# Side-chain swaps in a nanobody designed against a flavodoxin-like protein

The target was a Bacteroidota protein with a flavodoxin-like fold, and the sequence used may represent one domain of it.

Target sequence: MKTLIVLAHPNYGASVSNKALLEAFKEGEVIVHDLGAAFKDGKFDVAAEQKLLEAHDRVIFQYPTYWFNVPTLLKQYLDEVFAHGWAYGGGGEALKGKEFAVVTTVGQPVTNYCKEILGFTIEEIVLPMKATISYVKGKFIGLVCLGRDKTLQAFIPDELSRAKEAYRRLAL

Starting nanobody sequence: QVQLQESGGGLVQPGGSLRLSCAASGSVSSINGMGWYRQPPGKQREWVATIYSDGVILYADSVKGRFAISRDNAKNTVYLQMNDLKPEDTAVYYCNAIMSFSESWGQGTQVTVSS

Folding the sequences together gives this model.
């Protein structure tokens, strides 16, 4: 099993939550592909990105939730790399049967993502990613979401350790 | 910080072979992959080959079947065996090291394929 983590954080160095999630892994256990580093001169090297995706059995998108969606960097990655004739359309089936997961962070407790408080769930927020994966005939295998206590700007007790364990199960 | 030292470039006739080496030093345990890029005269730098620490090896279509990338983990050194060299392979070849959140580049080594 070869797992690629596609990390789409526009300012990873300042991210408490996304750094904490990657602490689930020891050096060498996974390949972390930082889209911030791969994005050069306003674009991705589509051929190189497509070959990297083809070479891994499992792809995990890790990103902060921005305005209930993916960051601009991840959206551009999908728009450029999931190309017609490769990922879909024109006989494009390069991602068919490939396993995909989403690992995302939110700036408040995950329990706020319900009808009574925010009016929607984390599952509903990630539906566009699940739809994308389904459309390219990939297999969605799971979702991990890590939140924070908004007032204390700290992790909720045991939630970080459970998220890290869930992440290891998705990746390894 | 990771430092890279390339070697092995030179002048070779078409159909010939060269072996490039790239030795990594410094924080080598943080390396997720190592690879080669090249910059032909008057053109943009282009990807050639990468070897990742999970065992994945990737080649650009233009070199697949002629070039072979390999790694000696004990020496933290990556090699590029270049066979059946063509004039269009003439370029400065750069080694790079890929860490999770950064990359390092060597200074480059010239490969010239000419009769």
């Amino acid at each position: 099993m070869k797992t690629l983590i596609v990390l789409a954080h526009p300012n990873y160095g300042a991210s408490v939550s996304n750094k904490a999630l990657l602490e689930a892994f020891k050096e060498g256990e996974v390949i972390v592909h930082d889209l911030g580093a791969a994005f050069k001169d306003g674009k991705f090297d589509v051929a190189a990105e497509q070959k990297l995706l083809e070479a891994h059995d499992r792809v995990i998108f890790q990103y902060p939730t921005y305005w209930f969606n993916v960051p601009t960097l991840l959206k551009q990655y999908l728009d450029e790399v999931f190309a017609h004739g490769w990922a879909y359309g024109g006989g494009g089936e390069a991602l068919k049967g490939k396993e995909f997961a989403v690992v995302t962070t939110v700036g408040q407790p995950v329990t706020n993502y319900c009808k009574e408080i925010l009016g929607f769930t984390i599952e509903e927020i990630v539906l566009p990613m699940k739809a994308t994966i389904s459309y390219v005939k990939g297999k969605f295998i799971g979702l991990v979401c890590l939140g924070r206590d908004k007032t204390l700007q700290a992790f909720i007790p045991d939630e970080l350790s459970r998220a890290k364990e869930a992440y290891r199960r998705l990746a390894l | 910080q990771v430092q890279l030292q390339e070697s092995g470039g030179g002048l070779v006739q078409p159909g010939g072979s060269l072996r490039l080496s790239c030795a990594a030093s410094g924080s080598v345990s943080s390396i997720n992959g190592m690879g080669w890029y090249r910059q032909p005269p008057g053109k943009q730098r282009e990807w050639v080959a990468t070897i990742y620490s999970d065992g994945v090896i990737l080649y650009a279509d233009s070199v697949k079947g002629r070039f072979a990338i390999s790694r000696d983990n004990a020496k933290n050194t990556v090699y590029l065996q270049m066979n059946d060299l063509k004039p269009e392979d003439t370029a400065v070849y750069y080694c790079n090291a890929i860490m999770s959140f950064s990359e390092s580049w060597g200074q480059g080594t010239q490969v010239t394929v000419s009769s």

The site on the target included strand residues Lys2, Leu7, Ile31, Val32 and Asp34, helical residues Tyr12, Leu22, Ala48, Lys51, Leu52 and Ala55, and loop residues such as Glu27, Gly28, Lys40 and His56. Numbering is sequential along each chain and follows no antibody scheme.

All structures and effects on binding were computed, not measured. Each variant was built on and compared with the reference, the best design up to that point.

## D54N and S100R

Binding after D54N and S100R was predicted to be much stronger. In CDR2, Asn54 kept the aspartate's packing against target Ile31 and hydrogen bond to His56, but lost a backbone-mediated hydrogen bond with Lys2. In CDR3, Ser100 had only grazed target Val32 and Asp34, whereas Arg100 packed against Val32. The binder's Phe101 lost contact with target Asp34. The contributions of the two swaps could not be separated, and both entered the reference.

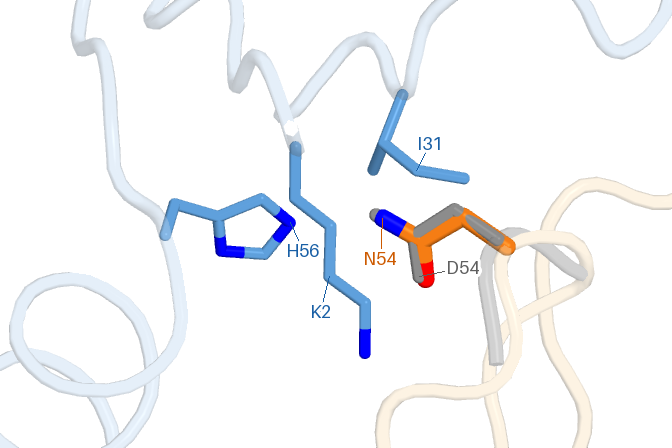
D54N with target Lys2, Ile31 and His56, showing the old side chain in gray, the new one in orange and target residues in blue. In every panel, a dashed line is a polar contact in that particular model; the description keeps to bonds found in a majority of the models.

## S53F and G55N

With S53F and G55N, interaction with the target was predicted to be strongly disfavored. In CDR2, Ser53 had lightly touched target Ile31, while Phe53 found no stable contact. Asn55, like the glycine, only brushed target Lys2. The added bulk may have strained the loop, but neither swap could be singled out, and both were discarded.

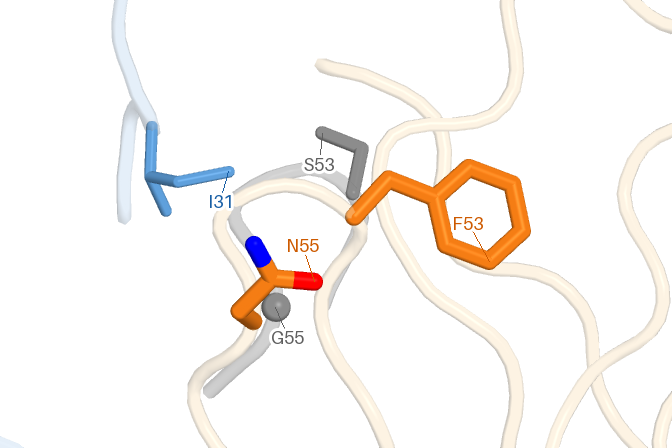
S53F and G55N with target Ile31.

## S53V

The predicted effect of S53V on binding was favorable. Val53 remained at the edge of the interface, lightly touching target Gly28 as well as the Ile31 that serine had reached. Such marginal contacts explained little, although a compact, branched side chain may have steadied CDR2. Val53 was carried forward.

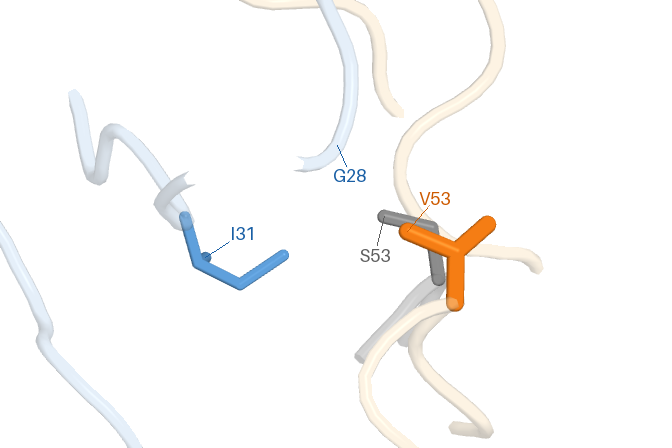
S53V with target Gly28 and Ile31.

## N32Q

N32Q gave a binder predicted to be tighter than the reference. In CDR1, Asn32 had only skimmed target Glu27, Gly28 and Ile31. Gln32 packed against target Ile31 and Val32 and hydrogen-bonded to the Val32 backbone. The extra methylene probably brought the amide within reach of that strand. Gln32 joined the reference.

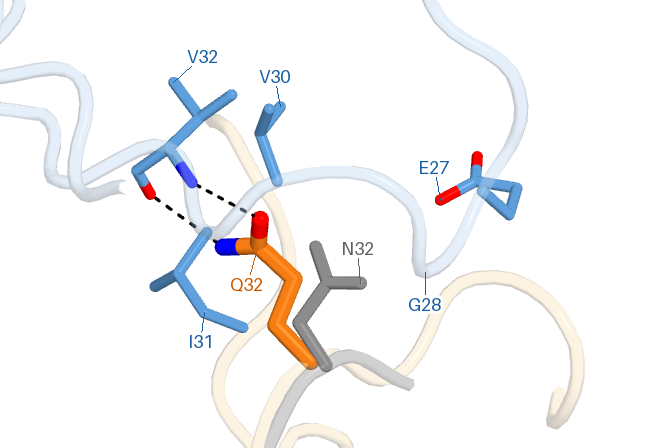
N32Q with target Glu27, Gly28, Val30, Ile31 and Val32.

## G55L

Binding after G55L was predicted to be weaker. The faint contact between Gly55 and target Lys2 disappeared, and the leucine found no lasting partner. A large hydrophobic side chain may have been left exposed or may have hindered the CDR2 turn. Gly55 was retained.

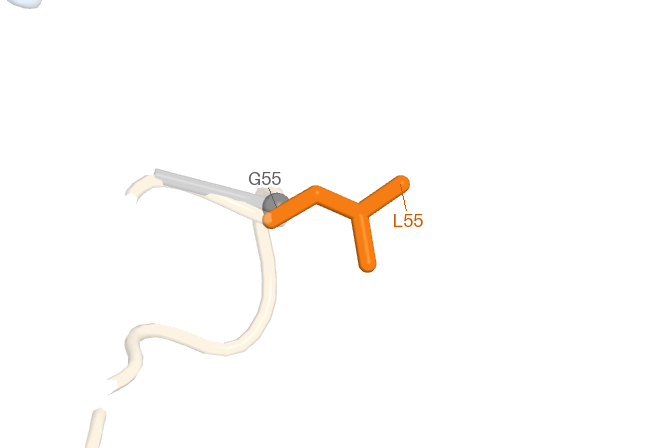
Close-up of V56's neighboring swap, G55L, with no target residue near enough to be drawn.

## V56E

In the V56E variant, the modelled interaction was strongly disfavored. Val56 in CDR2 had packed against target Lys2, Ala55 and His56. Glu56 kept the first two contacts and formed a salt bridge with Lys2, but lost His56. The ion pair probably failed to repay the cost of placing a carboxylate where a compact nonpolar group had fitted. Val56 was retained.

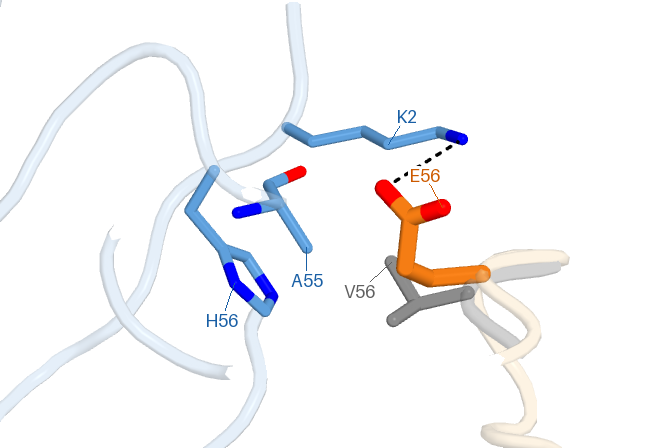
V56E with target Lys2, Ala55 and His56.

## S29D

The computed effect of S29D on binding was essentially neutral. Both serine and aspartate at this CDR1 position made only glancing contact with target Glu27. The added negative charge was presumably too peripheral for repulsion to matter. The reference kept Ser29.

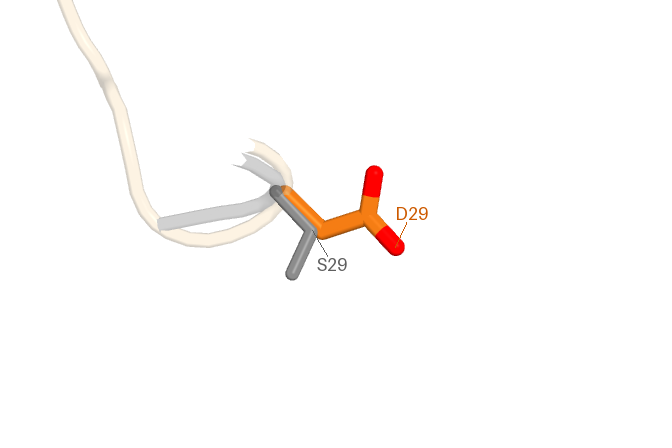
S29D, with no target residue near enough to be drawn.

## R100T

R100T produced a binder expected to be looser than the reference. Threonine packed against target Val32, as arginine had, so the contacts did not explain the difference. Arginine's greater length, or its positive charge near a surface bearing acidic residues, may have mattered. Arg100 stayed.

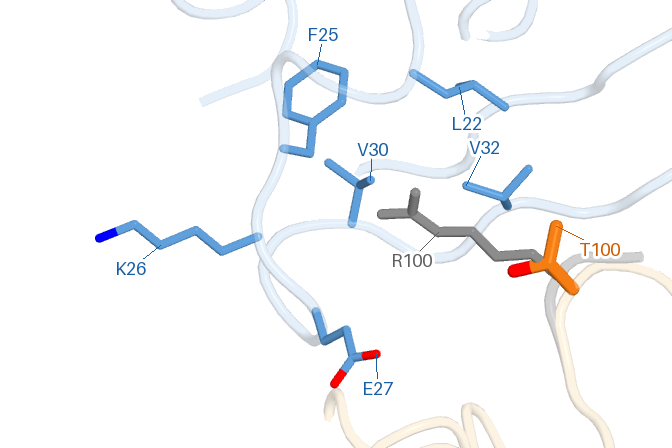
R100T with target Leu22, Phe25, Lys26, Glu27, Val30 and Val32.

## N54Y

Predicted binding after N54Y was much weaker. Tyr54 preserved the asparagine's contact with target Ile31 and a hydrogen bond to His56, and added packing against Lys2 and His56. The contacts therefore gave no clear cause, although the ring may have crowded a space suited to a short polar side chain. Asn54 was kept.

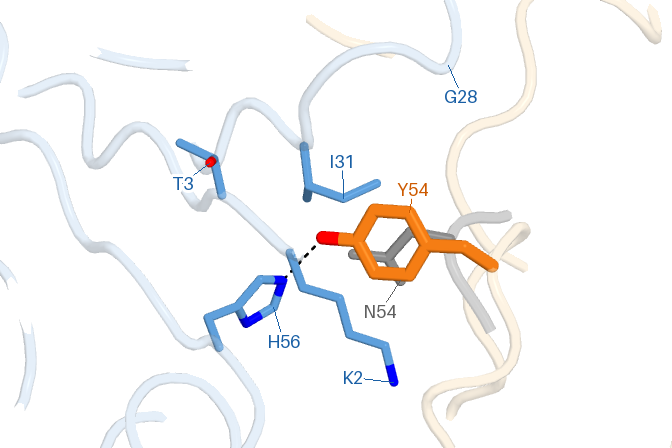
N54Y with target Lys2, Thr3, Gly28, Ile31 and His56.

## G55A

Under G55A, the predicted interaction was largely unaffected. Like leucine, alanine lost the glycine's faint contact with target Lys2, so that contact was unlikely to be important. The comparison suggested that this CDR2 position tolerated a methyl group better than a bulky side chain. Gly55 remained in the reference.

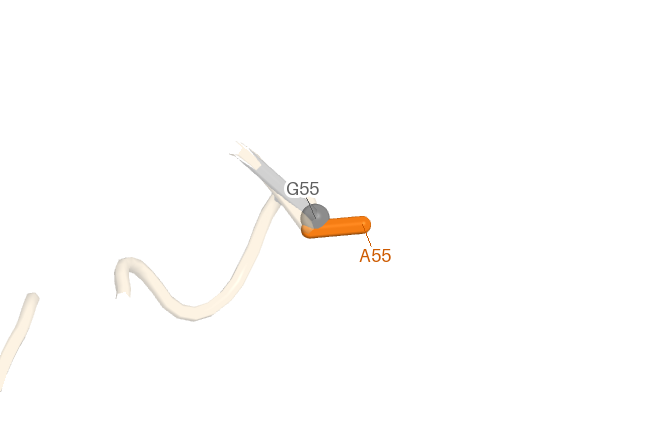
G55A, with no target residue near enough to be drawn.

## Q32F

The predicted effect of Q32F on binding was strongly detrimental. The complex could not be modelled with confidence, so no contacts could be assigned to Phe32. A phenyl ring cannot reproduce the glutamine's hydrogen bond to the target Val32 backbone, and it may also have been too bulky beside that strand. Gln32 was retained.

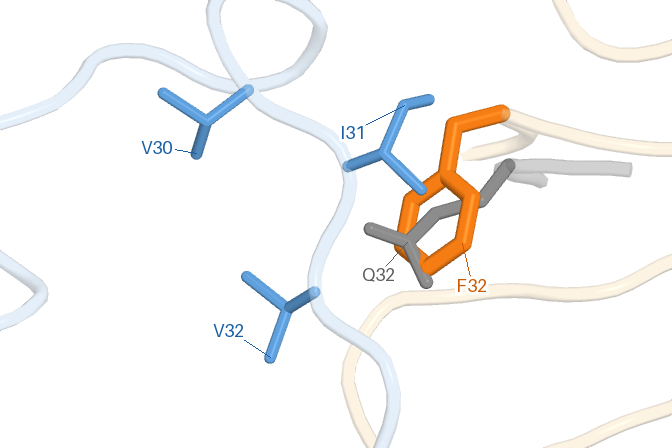
Q32F with target Val30, Ile31 and Val32.

## F101K

F101K yielded a binder predicted to be about as tight as the reference. Phe101 in CDR3 had packed against target Leu7, Tyr12 and Leu22, whereas Lys101 kept only Leu7. The contacts did not account for this tolerance, though lysine's aliphatic stem may have partly replaced the ring. The reference kept Phe101.

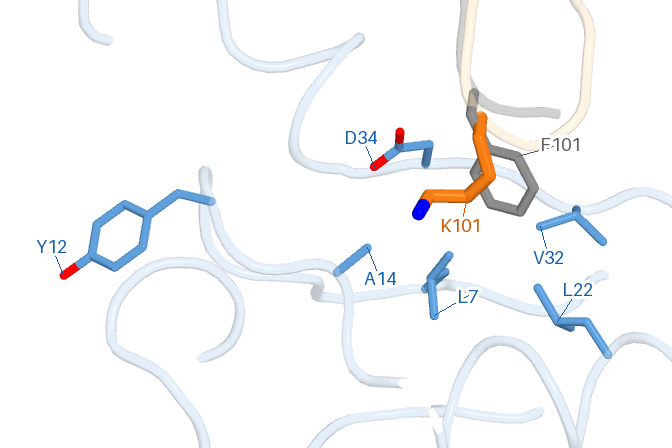
F101K with target Leu7, Tyr12, Ala14, Leu22, Val32 and Asp34.

## V56L

Binding after V56L was computed to be weaker. Leu56 packed against the same target residues as valine: Lys2, Ala55 and His56. Elsewhere, the binder's Leu58 lost contact with target Lys51, and its Gln44 gained a hydrogen bond to target Lys43. The longer side chain may have shifted the nanobody on the site. Together with V56E, this suggested that both size and nonpolar character mattered here. Val56 stayed.

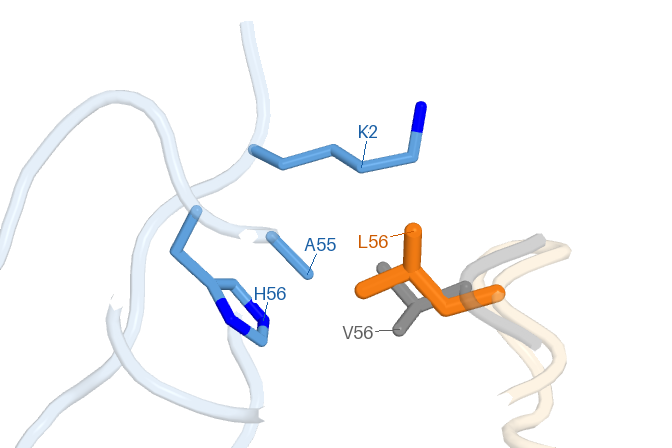
V56L with target Lys2, Ala55 and His56.

## F101Y

With F101Y, the modelled interaction was essentially unchanged. Tyr101 kept the phenylalanine's packing against target Leu7 and Leu22 and exchanged Tyr12 for Lys19. As with lysine, losing Tyr12 carried no evident cost, suggesting a patch that accepted several arrangements. The swap was not adopted.

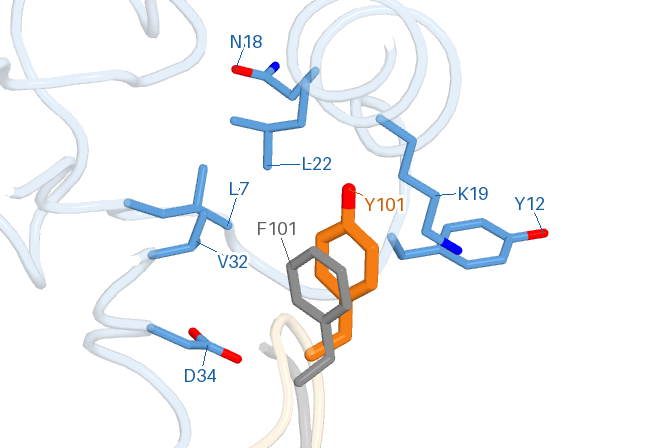
F101Y with target Leu7, Tyr12, Asn18, Lys19, Leu22, Val32 and Asp34.

## Q32M and F101L

The combined effect of Q32M and F101L on predicted binding was detrimental. Met32 still packed against target Ile31 and Val32 but lacked the hydrogen bond to the backbone. Leu101 kept target Tyr12, gained Asp34 and lost Leu7 and Leu22, while the binder's Arg100 picked up Leu22. The missing hydrogen bond was a plausible cause, given the earlier tolerance at position 101, but neither swap was tested alone. Both were discarded.

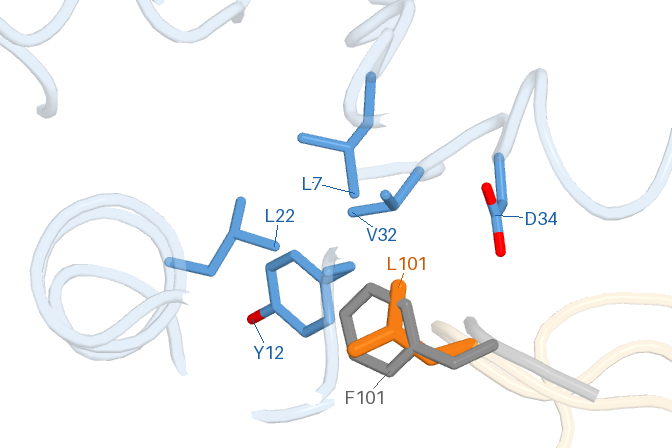
F101L with target Leu7, Tyr12, Leu22, Val32 and Asp34.

## Final design

The best design overall carried N32Q, S53V, D54N and S100R. It was predicted to bind much more strongly than the starting nanobody, and its interface was modelled with confidence.

Final sequence: QVQLQESGGGLVQPGGSLRLSCAASGSVSSIQGMGWYRQPPGKQREWVATIYVNGVILYADSVKGRFAISRDNAKNTVYLQMNDLKPEDTAVYYCNAIMRFSESWGQGTQVTVSS

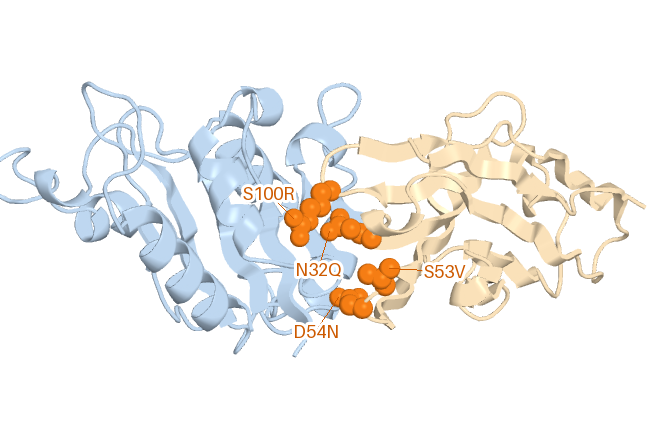
The final complex, with the target in pale blue, the binder in pale orange and side chains that differ from the start as orange spheres.

## What the predictions favored

The interface centered on the target strand bearing Ile31 and Val32. There the predictions favored glutamine at binder position 32, long enough to pack and able to hydrogen-bond to the backbone, and arginine over threonine at 100. In CDR2 they favored valine at 53, a short polar asparagine at 54 beside target His56, glycine or alanine at 55, and a compact valine at 56 against target Lys2, Ala55 and His56.

Several supporting binder residues were never varied. Tyr52 packed against target Ile31 and Leu52, Trp47 against Ala48 and Lys51, and Leu58 against Lys51 and Leu52. Asp61 and Glu103 formed salt bridges with target Lys51 and Lys40, respectively. Binder position 101, facing target Leu7, accepted phenylalanine, tyrosine or lysine, and position 29 accepted serine or aspartate.

The predictions argued against aromatic rings at binder positions 32 and 54, bulk at 55, and a longer or acidic side chain at 56. Overall, they favored side chains sized to their space, even over those that added contacts or a salt bridge.